# Minibinder design against an archaeal Roadblock/LAMTOR2 domain-containing protein

A tryptophan on an accessible strand was the landmark of this site on the target, an archaeal Roadblock/LAMTOR2 domain-containing protein. The 63-residue starting minibinder paired its own strand with that one and laid its second helix against a neighbouring target helix.

Target sequence: MLQRMLAGLCRLDGVEHAMLLDESCQLIASVGQEGIFAPAEQATQMIHAAQETAHALGLGLVYEVWCEGESRMVVDAVASNRTVVLTGQGGRLARWRHALDRDRQILATTPRM

Starting binder: QYELTLKVENKEPLTHKELQEIFKDNLKAIVPLITAFINFVGPDKAPELVKLVKAVKAAEKKQ

The two are predicted to dock like this:
Amino acid sequence: MLQRMLAGLCRLDGVEHAMLLDESCQLIASVGQEGIFAPAEQATQMIHAAQETAHALGLGLVYEVWCEGESRMVVDAVASNRTVVLTGQGGRLARWRHALDRDRQILATTPRM
Amino acid sequence: QYELTLKVENKEPLTHKELQEIFKDNLKAIVPLITAFINFVGPDKAPELVKLVKAVKAAEKKQ
Repeated sequence: MLQRMLAGLCRLDGVEHAMLLDESCQLIASVGQEGIFAPAEQATQMIHAAQETAHALGLGLVYEVWCEGESRMVVDAVASNRTVVLTGQGGRLARWRHALDRDRQILATTPRM
Repeated sequence: QYELTLKVENKEPLTHKELQEIFKDNLKAIVPLITAFINFVGPDKAPELVKLVKAVKAAEKKQ
């Protein structure tokens, strides 16, 4: 079940929220720490901006975006119709990436329900 | 202090420095991505990126 899988991603050190978005950036599922809002608007802006920039530069499809600041956002287009977004702070980017690589196929194909 | 990485089809991830090199030649095309990044990190944390976006927009208006 997608909720259980996203909950597993939220147990990664530093992850405060995990979201799954469809091809129109509509929220399919999300899991987050209590009191942490899903940053869907920021994630949608990032996804669309990356796609627009990649298209204008002839770079093809955007697969991943990694944003580091005081917080972290990792965007992963696990399928053409599914994008996972992890947000939080702390932990290690390499751990987040490894978990997404491990779970990519299941995240891409697990039914919405 | 901040870093942006982009992974695109069939390529190694484009690091922040590689994006900066592309930015020099394609300023108009990268404004959407940089704007979204500024909104994520906060404009007070990336004043040089805010200045870059403003400079690109000013140059576009002169044309």

Every structure, gain, loss and tie described here was computed rather than measured. Each trial mutated the baseline, meaning the best binder up to that point.

## 1. L4→V and A29→G

In the binder's strand, L4 grazed target V65, W66 and C67. In its second helix, A29 packed against target L57 and made a backbone hydrogen bond to T53. Predicted affinity did not depart from the baseline, and neither mutation was kept. V4 met target C67, while G29 only brushed T53, so better strand packing may have offset looser helix contact.

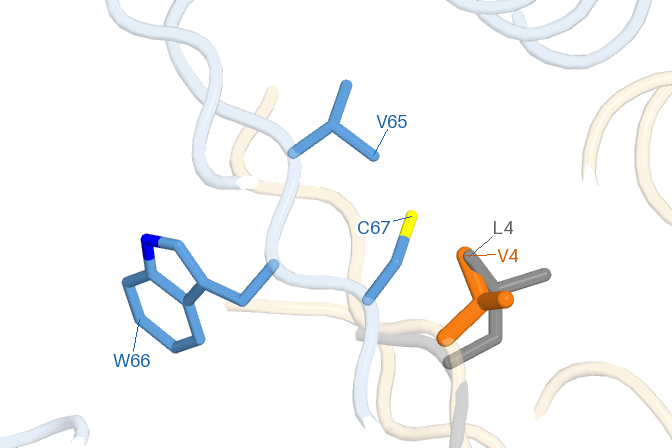
L4→V beside target V65, W66 and C67, with the old side chain gray, the new one orange and target residues blue. These views use one predicted model apiece and draw its polar contacts as dashes; the discussion ignores those that don't recur across predictions.

## 2. V31→K and N39→D

In the second helix, V31 had no lasting target contact, whereas N39 hydrogen-bonded to target Q42 and Q45. The pair matched the baseline in predicted binding and was set aside. K31 found no steady partner, and D39 barely reached target Q42. New contacts from binder Y2 to target E68, G69 and S71 may have compensated.

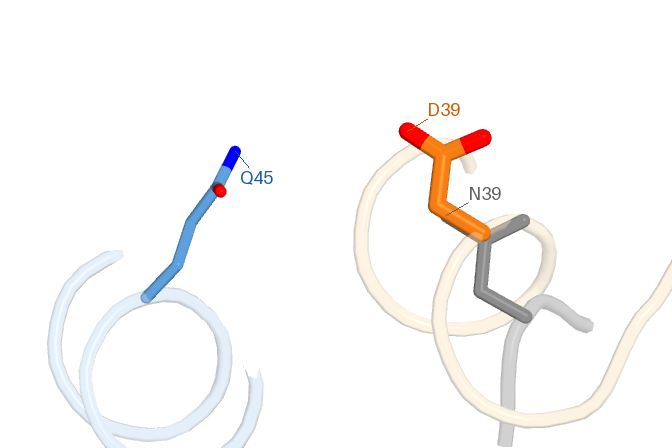
N39→D beside target Q45.

## 3. V41→P

V41, late in the second helix, lightly touched target E68 and G69. The mutation gave a worse predicted binder and was dropped. P41 grazed target P39 instead, and binder V8 and I22 lost their packing on target L59 and L57. Proline lacks a backbone amide hydrogen and may have distorted the helix end.

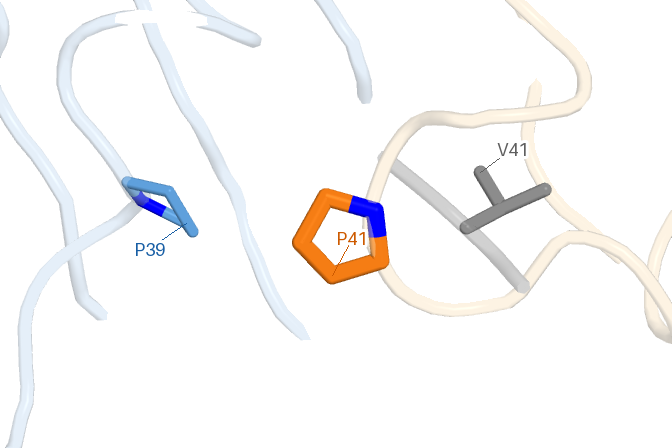
V41→P near target P39, with the old binder overlaid on the new pose.

## 4. K11→G

K11, in the loop after the binder's strand, skimmed target L59. Modelled binding stayed put, and so did the baseline. G11 made no stable target contact, suggesting that the lysine's light touch had contributed little.

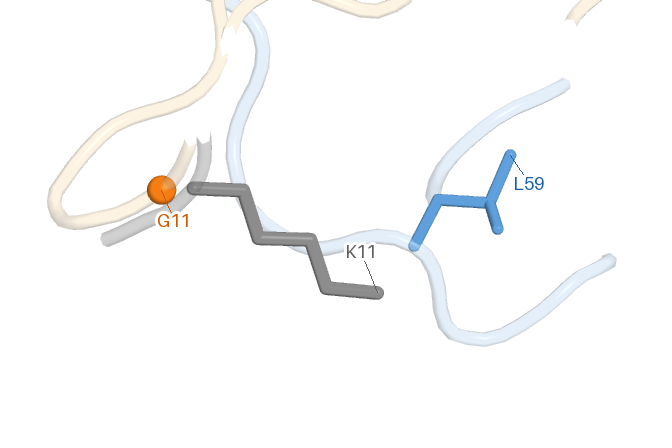
K11→G near target L59.

## 5. E3→M

E3, early in the strand, shared a backbone hydrogen bond with target E68. I read the prediction as a gain for binding, and M3 entered the baseline. The backbone bond persisted, while binder F23 packed against target L57 and L59, and binder I22 and N26 left L57. Removing a negative charge near target E68 and E70 plausibly eased repulsion.

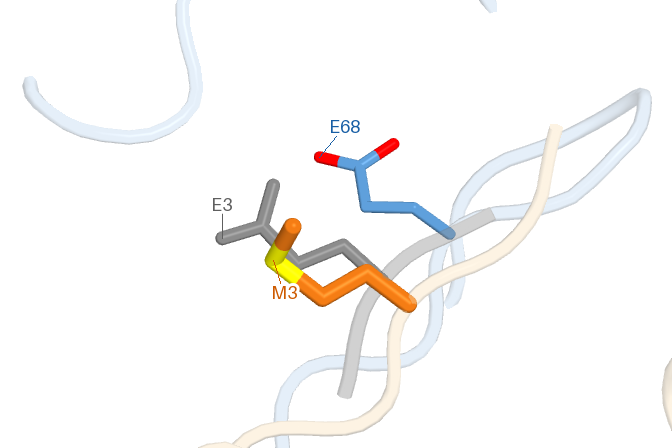
E3→M beside target E68.

## 6. L4→Y and E9→L

Strand residue L4 brushed target M46 and V65 through C67. Loop residue E9 paired backbones with target L61 and lay against L61 and Y63. Together the mutations were predicted to strongly disfavor complex formation, and both were discarded. Y4 packed against target C67 and L9 kept the glutamate's contacts, although binder F23 lost target L59. These modest shifts did not explain so large a drop.

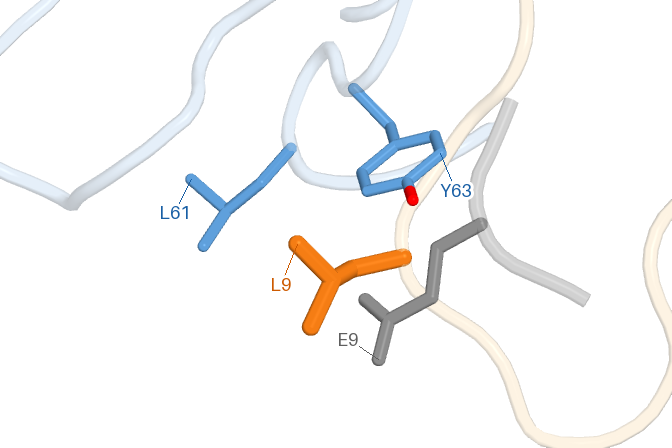
E9→L beside target L61 and Y63.

## 7. M3→K and E9→L

M3 held the strand's backbone bond to target E68, and E9 rested on target L61 and Y63. Computed affinity declined from the baseline, which was retained. K3 added packing against target E68 and L9 preserved the loop's contacts there, but other binder contacts with target L57 and L59 disappeared. Leucine at position 9 was now a shared suspect in two losses, though never tested alone.

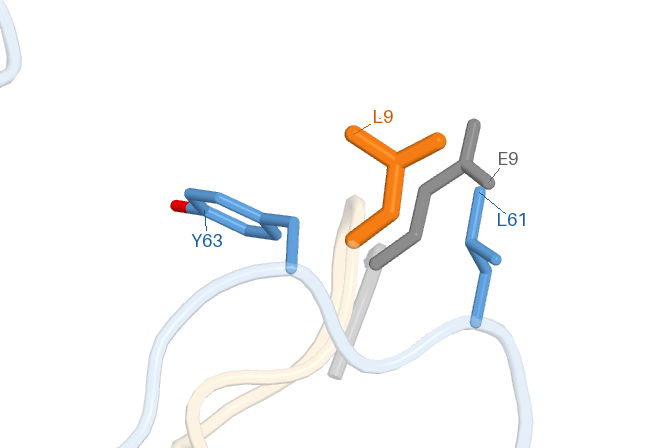
E9→L with target L61 and Y63.

## 8. L14→F and F40→Y

Loop residue L14 grazed target L59, while F40 in the second helix nestled against target C67, S71, R72 and M73. The pair fell far below the baseline in predicted binding and was rejected. F14 packed against target L59, and Y40 hydrogen-bonded to target S71 but lost R72. Either a poorly accommodated hydroxyl or extra bulk in the loop could have been responsible.

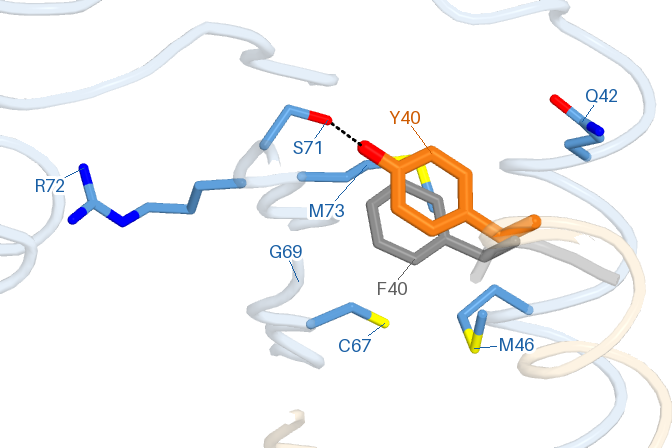
F40→Y among target Q42, M46, C67, G69, S71, R72 and M73.

## 9. F37→A and K45→L

F37 in the second helix leaned on target C67, and loop residue K45 formed a salt bridge with target E70. The result was a weaker binder by prediction, so neither mutation stayed. A37 scarcely reached target M46 and C67, and L45 traded the salt bridge for packing against target G69. Losing the ring, the charge pair or both probably caused the decline.

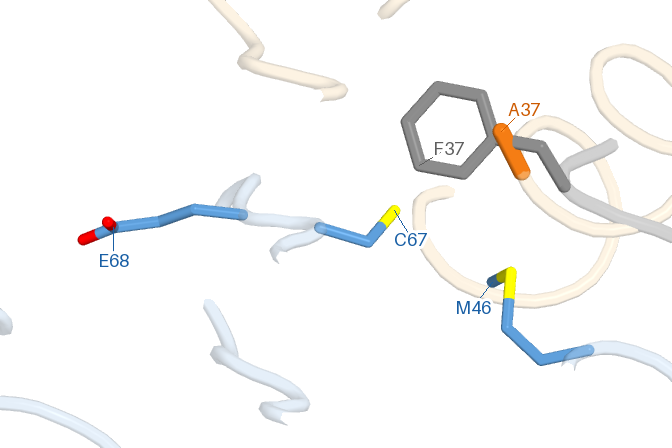
F37→A near target M46, C67 and E68.

## 10. E9→V, P13→F and A29→H

Loop residues E9 and P13 touched the target, E9 at L61 and Y63 and P13 at W66. Helix residue A29 contacted target T53 and L57. Expected binding went down, and the baseline stood. V9 kept the same partners, H29 added target A56, and F13 moved to target R97. Target W66 lost packing from both binder positions 5 and 13, a plausible cost, though no single mutation could be blamed.

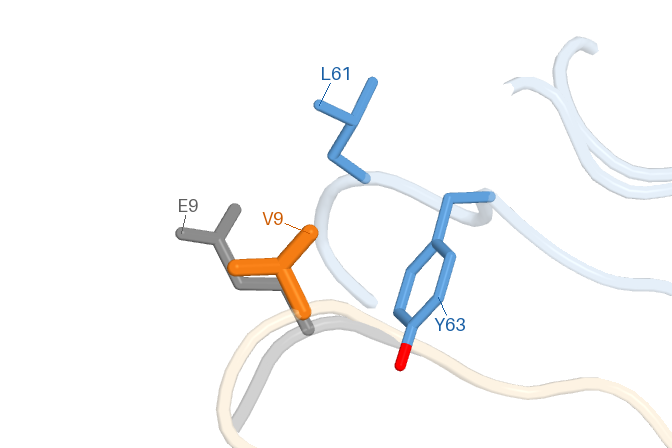
E9→V beside target L61 and Y63.

## 11. F23→Y, A36→L and F40→W

F23 in the first helix covered target L57 and L59. In the second, A36 met target Q45 and M46, and F40 met target C67 and S71 through M73. I counted this set a predicted gain, and all three mutations were carried forward. Y23 and L36 kept their predecessors' partners, while W40 also reached target Q42, E68 and G69. Larger side chains may have filled the interface better, but this trial could not apportion the credit.

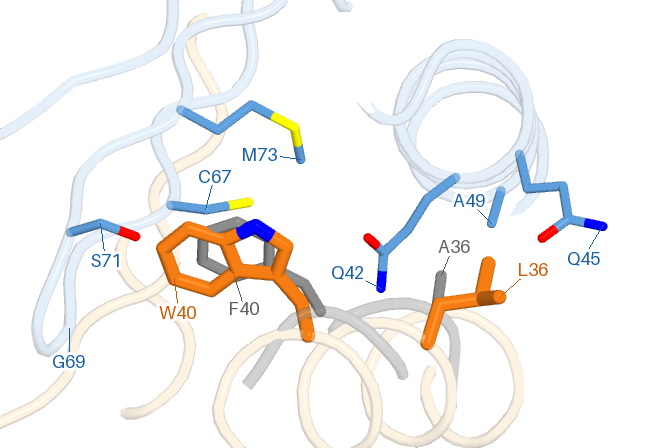
F40→W and A36→L among target Q42, Q45, A49, C67, G69, S71 and M73.

## 12. L36→P

L36 sat within the second helix, against target Q45 and M46. Proline was predicted to disfavor the complex heavily and was not adopted. P36 still touched both and added target Q42, but binder Y23, A29 and I30 lost packing on target L59, L57 and T53, respectively. Disruption of the helix backbone was the likely cause.

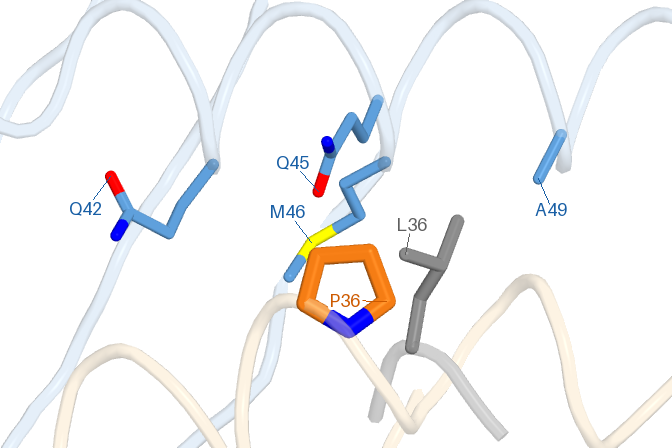
L36→P beside target Q42, Q45, M46 and A49.

## 13. Y23→F and W40→F

In the two helices, Y23 lay on target L57 and L59, and W40 spanned target Q42, C67 through G69 and S71 through M73. Predicted affinity was about level with the baseline, which remained in place. F23 kept both partners, while F40 gave up target G69 and S71. Of the mutations from trial 11, this variant retained only A36→L, suggesting that leucine could supply much of that gain.

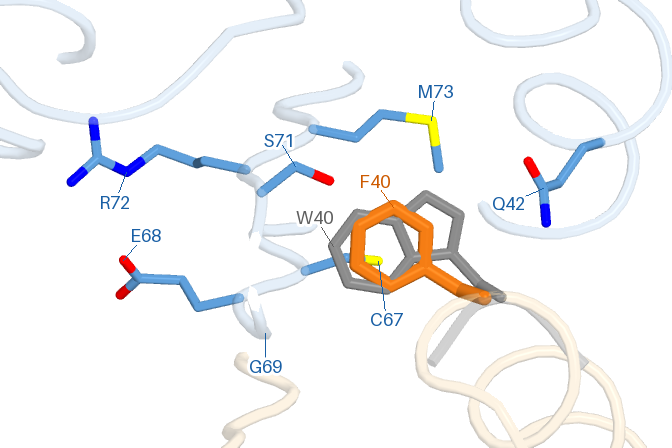
W40→F among target Q42, C67, E68, G69, S71, R72 and M73.

## 14. W40→F

W40, with its broad contact around the target's C67 to M73 hairpin, was now mutated alone. The variant matched the baseline in computed binding, and tryptophan stayed. F40 held target C67, E68, R72 and M73, so the smaller ring apparently provided the packing that mattered.

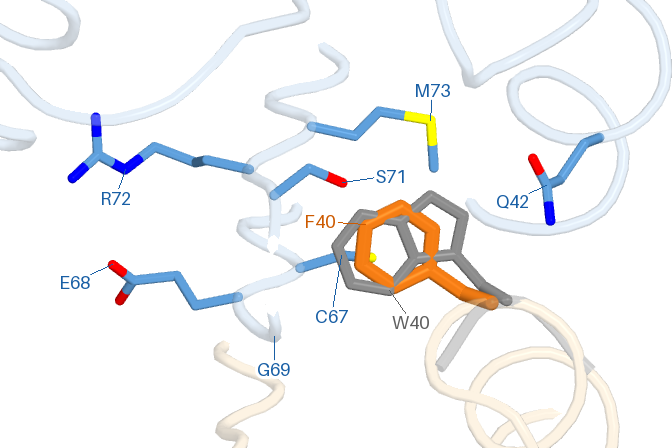
W40→F with target Q42, C67, E68, G69, S71, R72 and M73.

## 15. V8→T and L36→A

V8, at the strand's end, touched target G60, and helix residue L36 touched target Q45 and M46. The pair made a better predicted binder and became the baseline. T8 packed against target L59 and hydrogen-bonded to its backbone, A36 kept the leucine's partners, and binder L4 settled onto target M46, V65 and C67. Threonine resembles valine in shape but offers a hydroxyl, which may have anchored the strand, although neither mutation was isolated on this baseline.

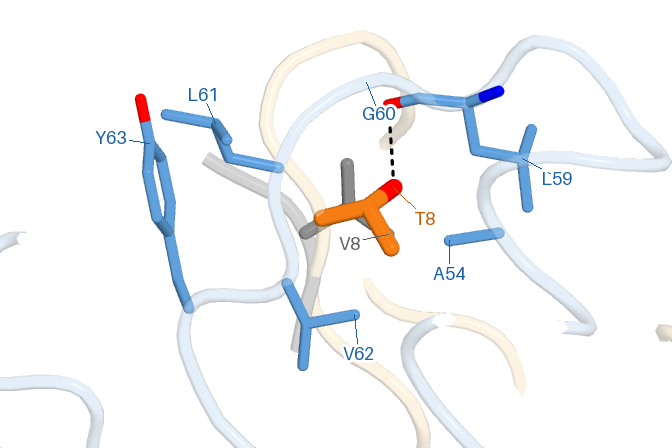
V8→T among target A54, L59, G60, L61, V62 and Y63.

## 16. L6→G and N39→Q

Mid-strand L6 packed against target V62, and helix residue N39 hydrogen-bonded to target Q42 and Q45. Modelled binding went down sharply, and both mutations were dropped. The binder could not be placed reliably, leaving no new contacts to interpret. Glycine may have removed a hydrophobic support and loosened the strand, but a cost from the longer glutamine could not be excluded.

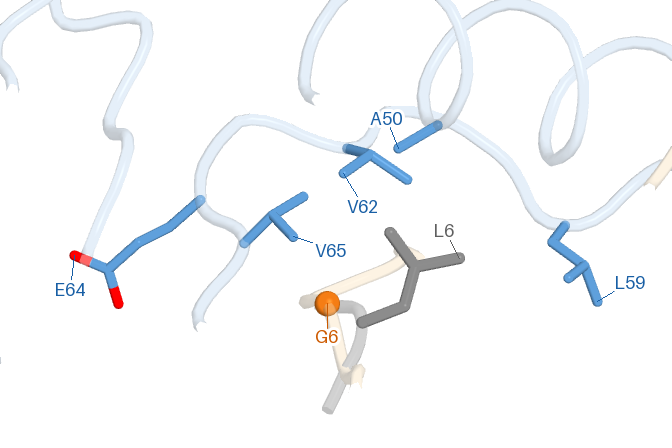
L6→G with target A50, L59, V62, E64 and V65.

## 17. E9→R

Loop residue E9 lay against target G60, L61 and Y63, bonding to the L61 backbone through both its own backbone and its side chain. I saw no real change in predicted binding, and glutamate was retained. R9 kept the packing and backbone pairing but lost the side-chain bond, while binder N10 gained a bond to the backbone of target G58. The sign of the charge seemed unimportant here.

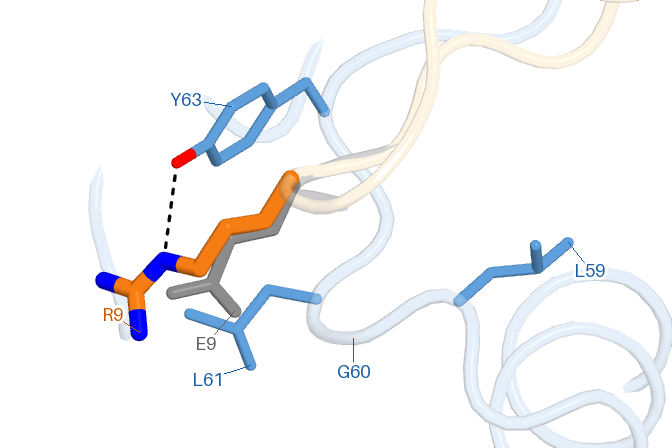
E9→R beside target L59, G60, L61 and Y63.

## The final design and what the target wanted

The best design came from trial 15 and was predicted to bind far better than the start, with a confidently modelled interface. It carried E3→M, V8→T, F23→Y and F40→W.

Final binder: QYMLTLKTENKEPLTHKELQEIYKDNLKAIVPLITAFINWVGPDKAPELVKLVKAVKAAEKKQ

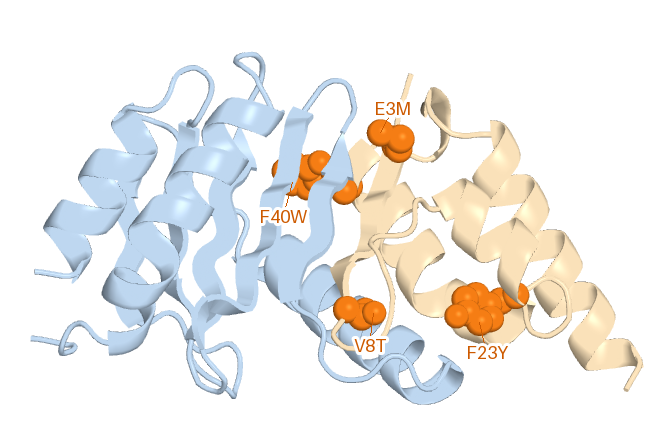
The whole final complex, with the target pale blue, the binder pale orange and side chains that differ from the start as orange spheres.

The predictions favored a binder whose positions 3, 5, 7 and 9 paired backbones with the target from E68 back to L61, with binder T5 and P13 covering target W66. Methionine outperformed glutamate at position 3, and the best strand had leucines at 4 and 6 and a hydrogen-bonding threonine at 8. Position 9 accepted a long polar side chain of either charge. Every variant with leucine or valine there fared worse, though always alongside other mutations.

On the helical side, the predictions favored phenylalanine or tyrosine at binder position 23 against target L57, alanine or leucine at 36, and phenylalanine or tryptophan at 40 against the target hairpin. They argued against proline at 36 or 41. Less directly, because these mutations came in pairs, they also argued against tyrosine at 4 or 40, glycine at 6, and giving up binder F37 and the salt bridge from binder K45 to target E70.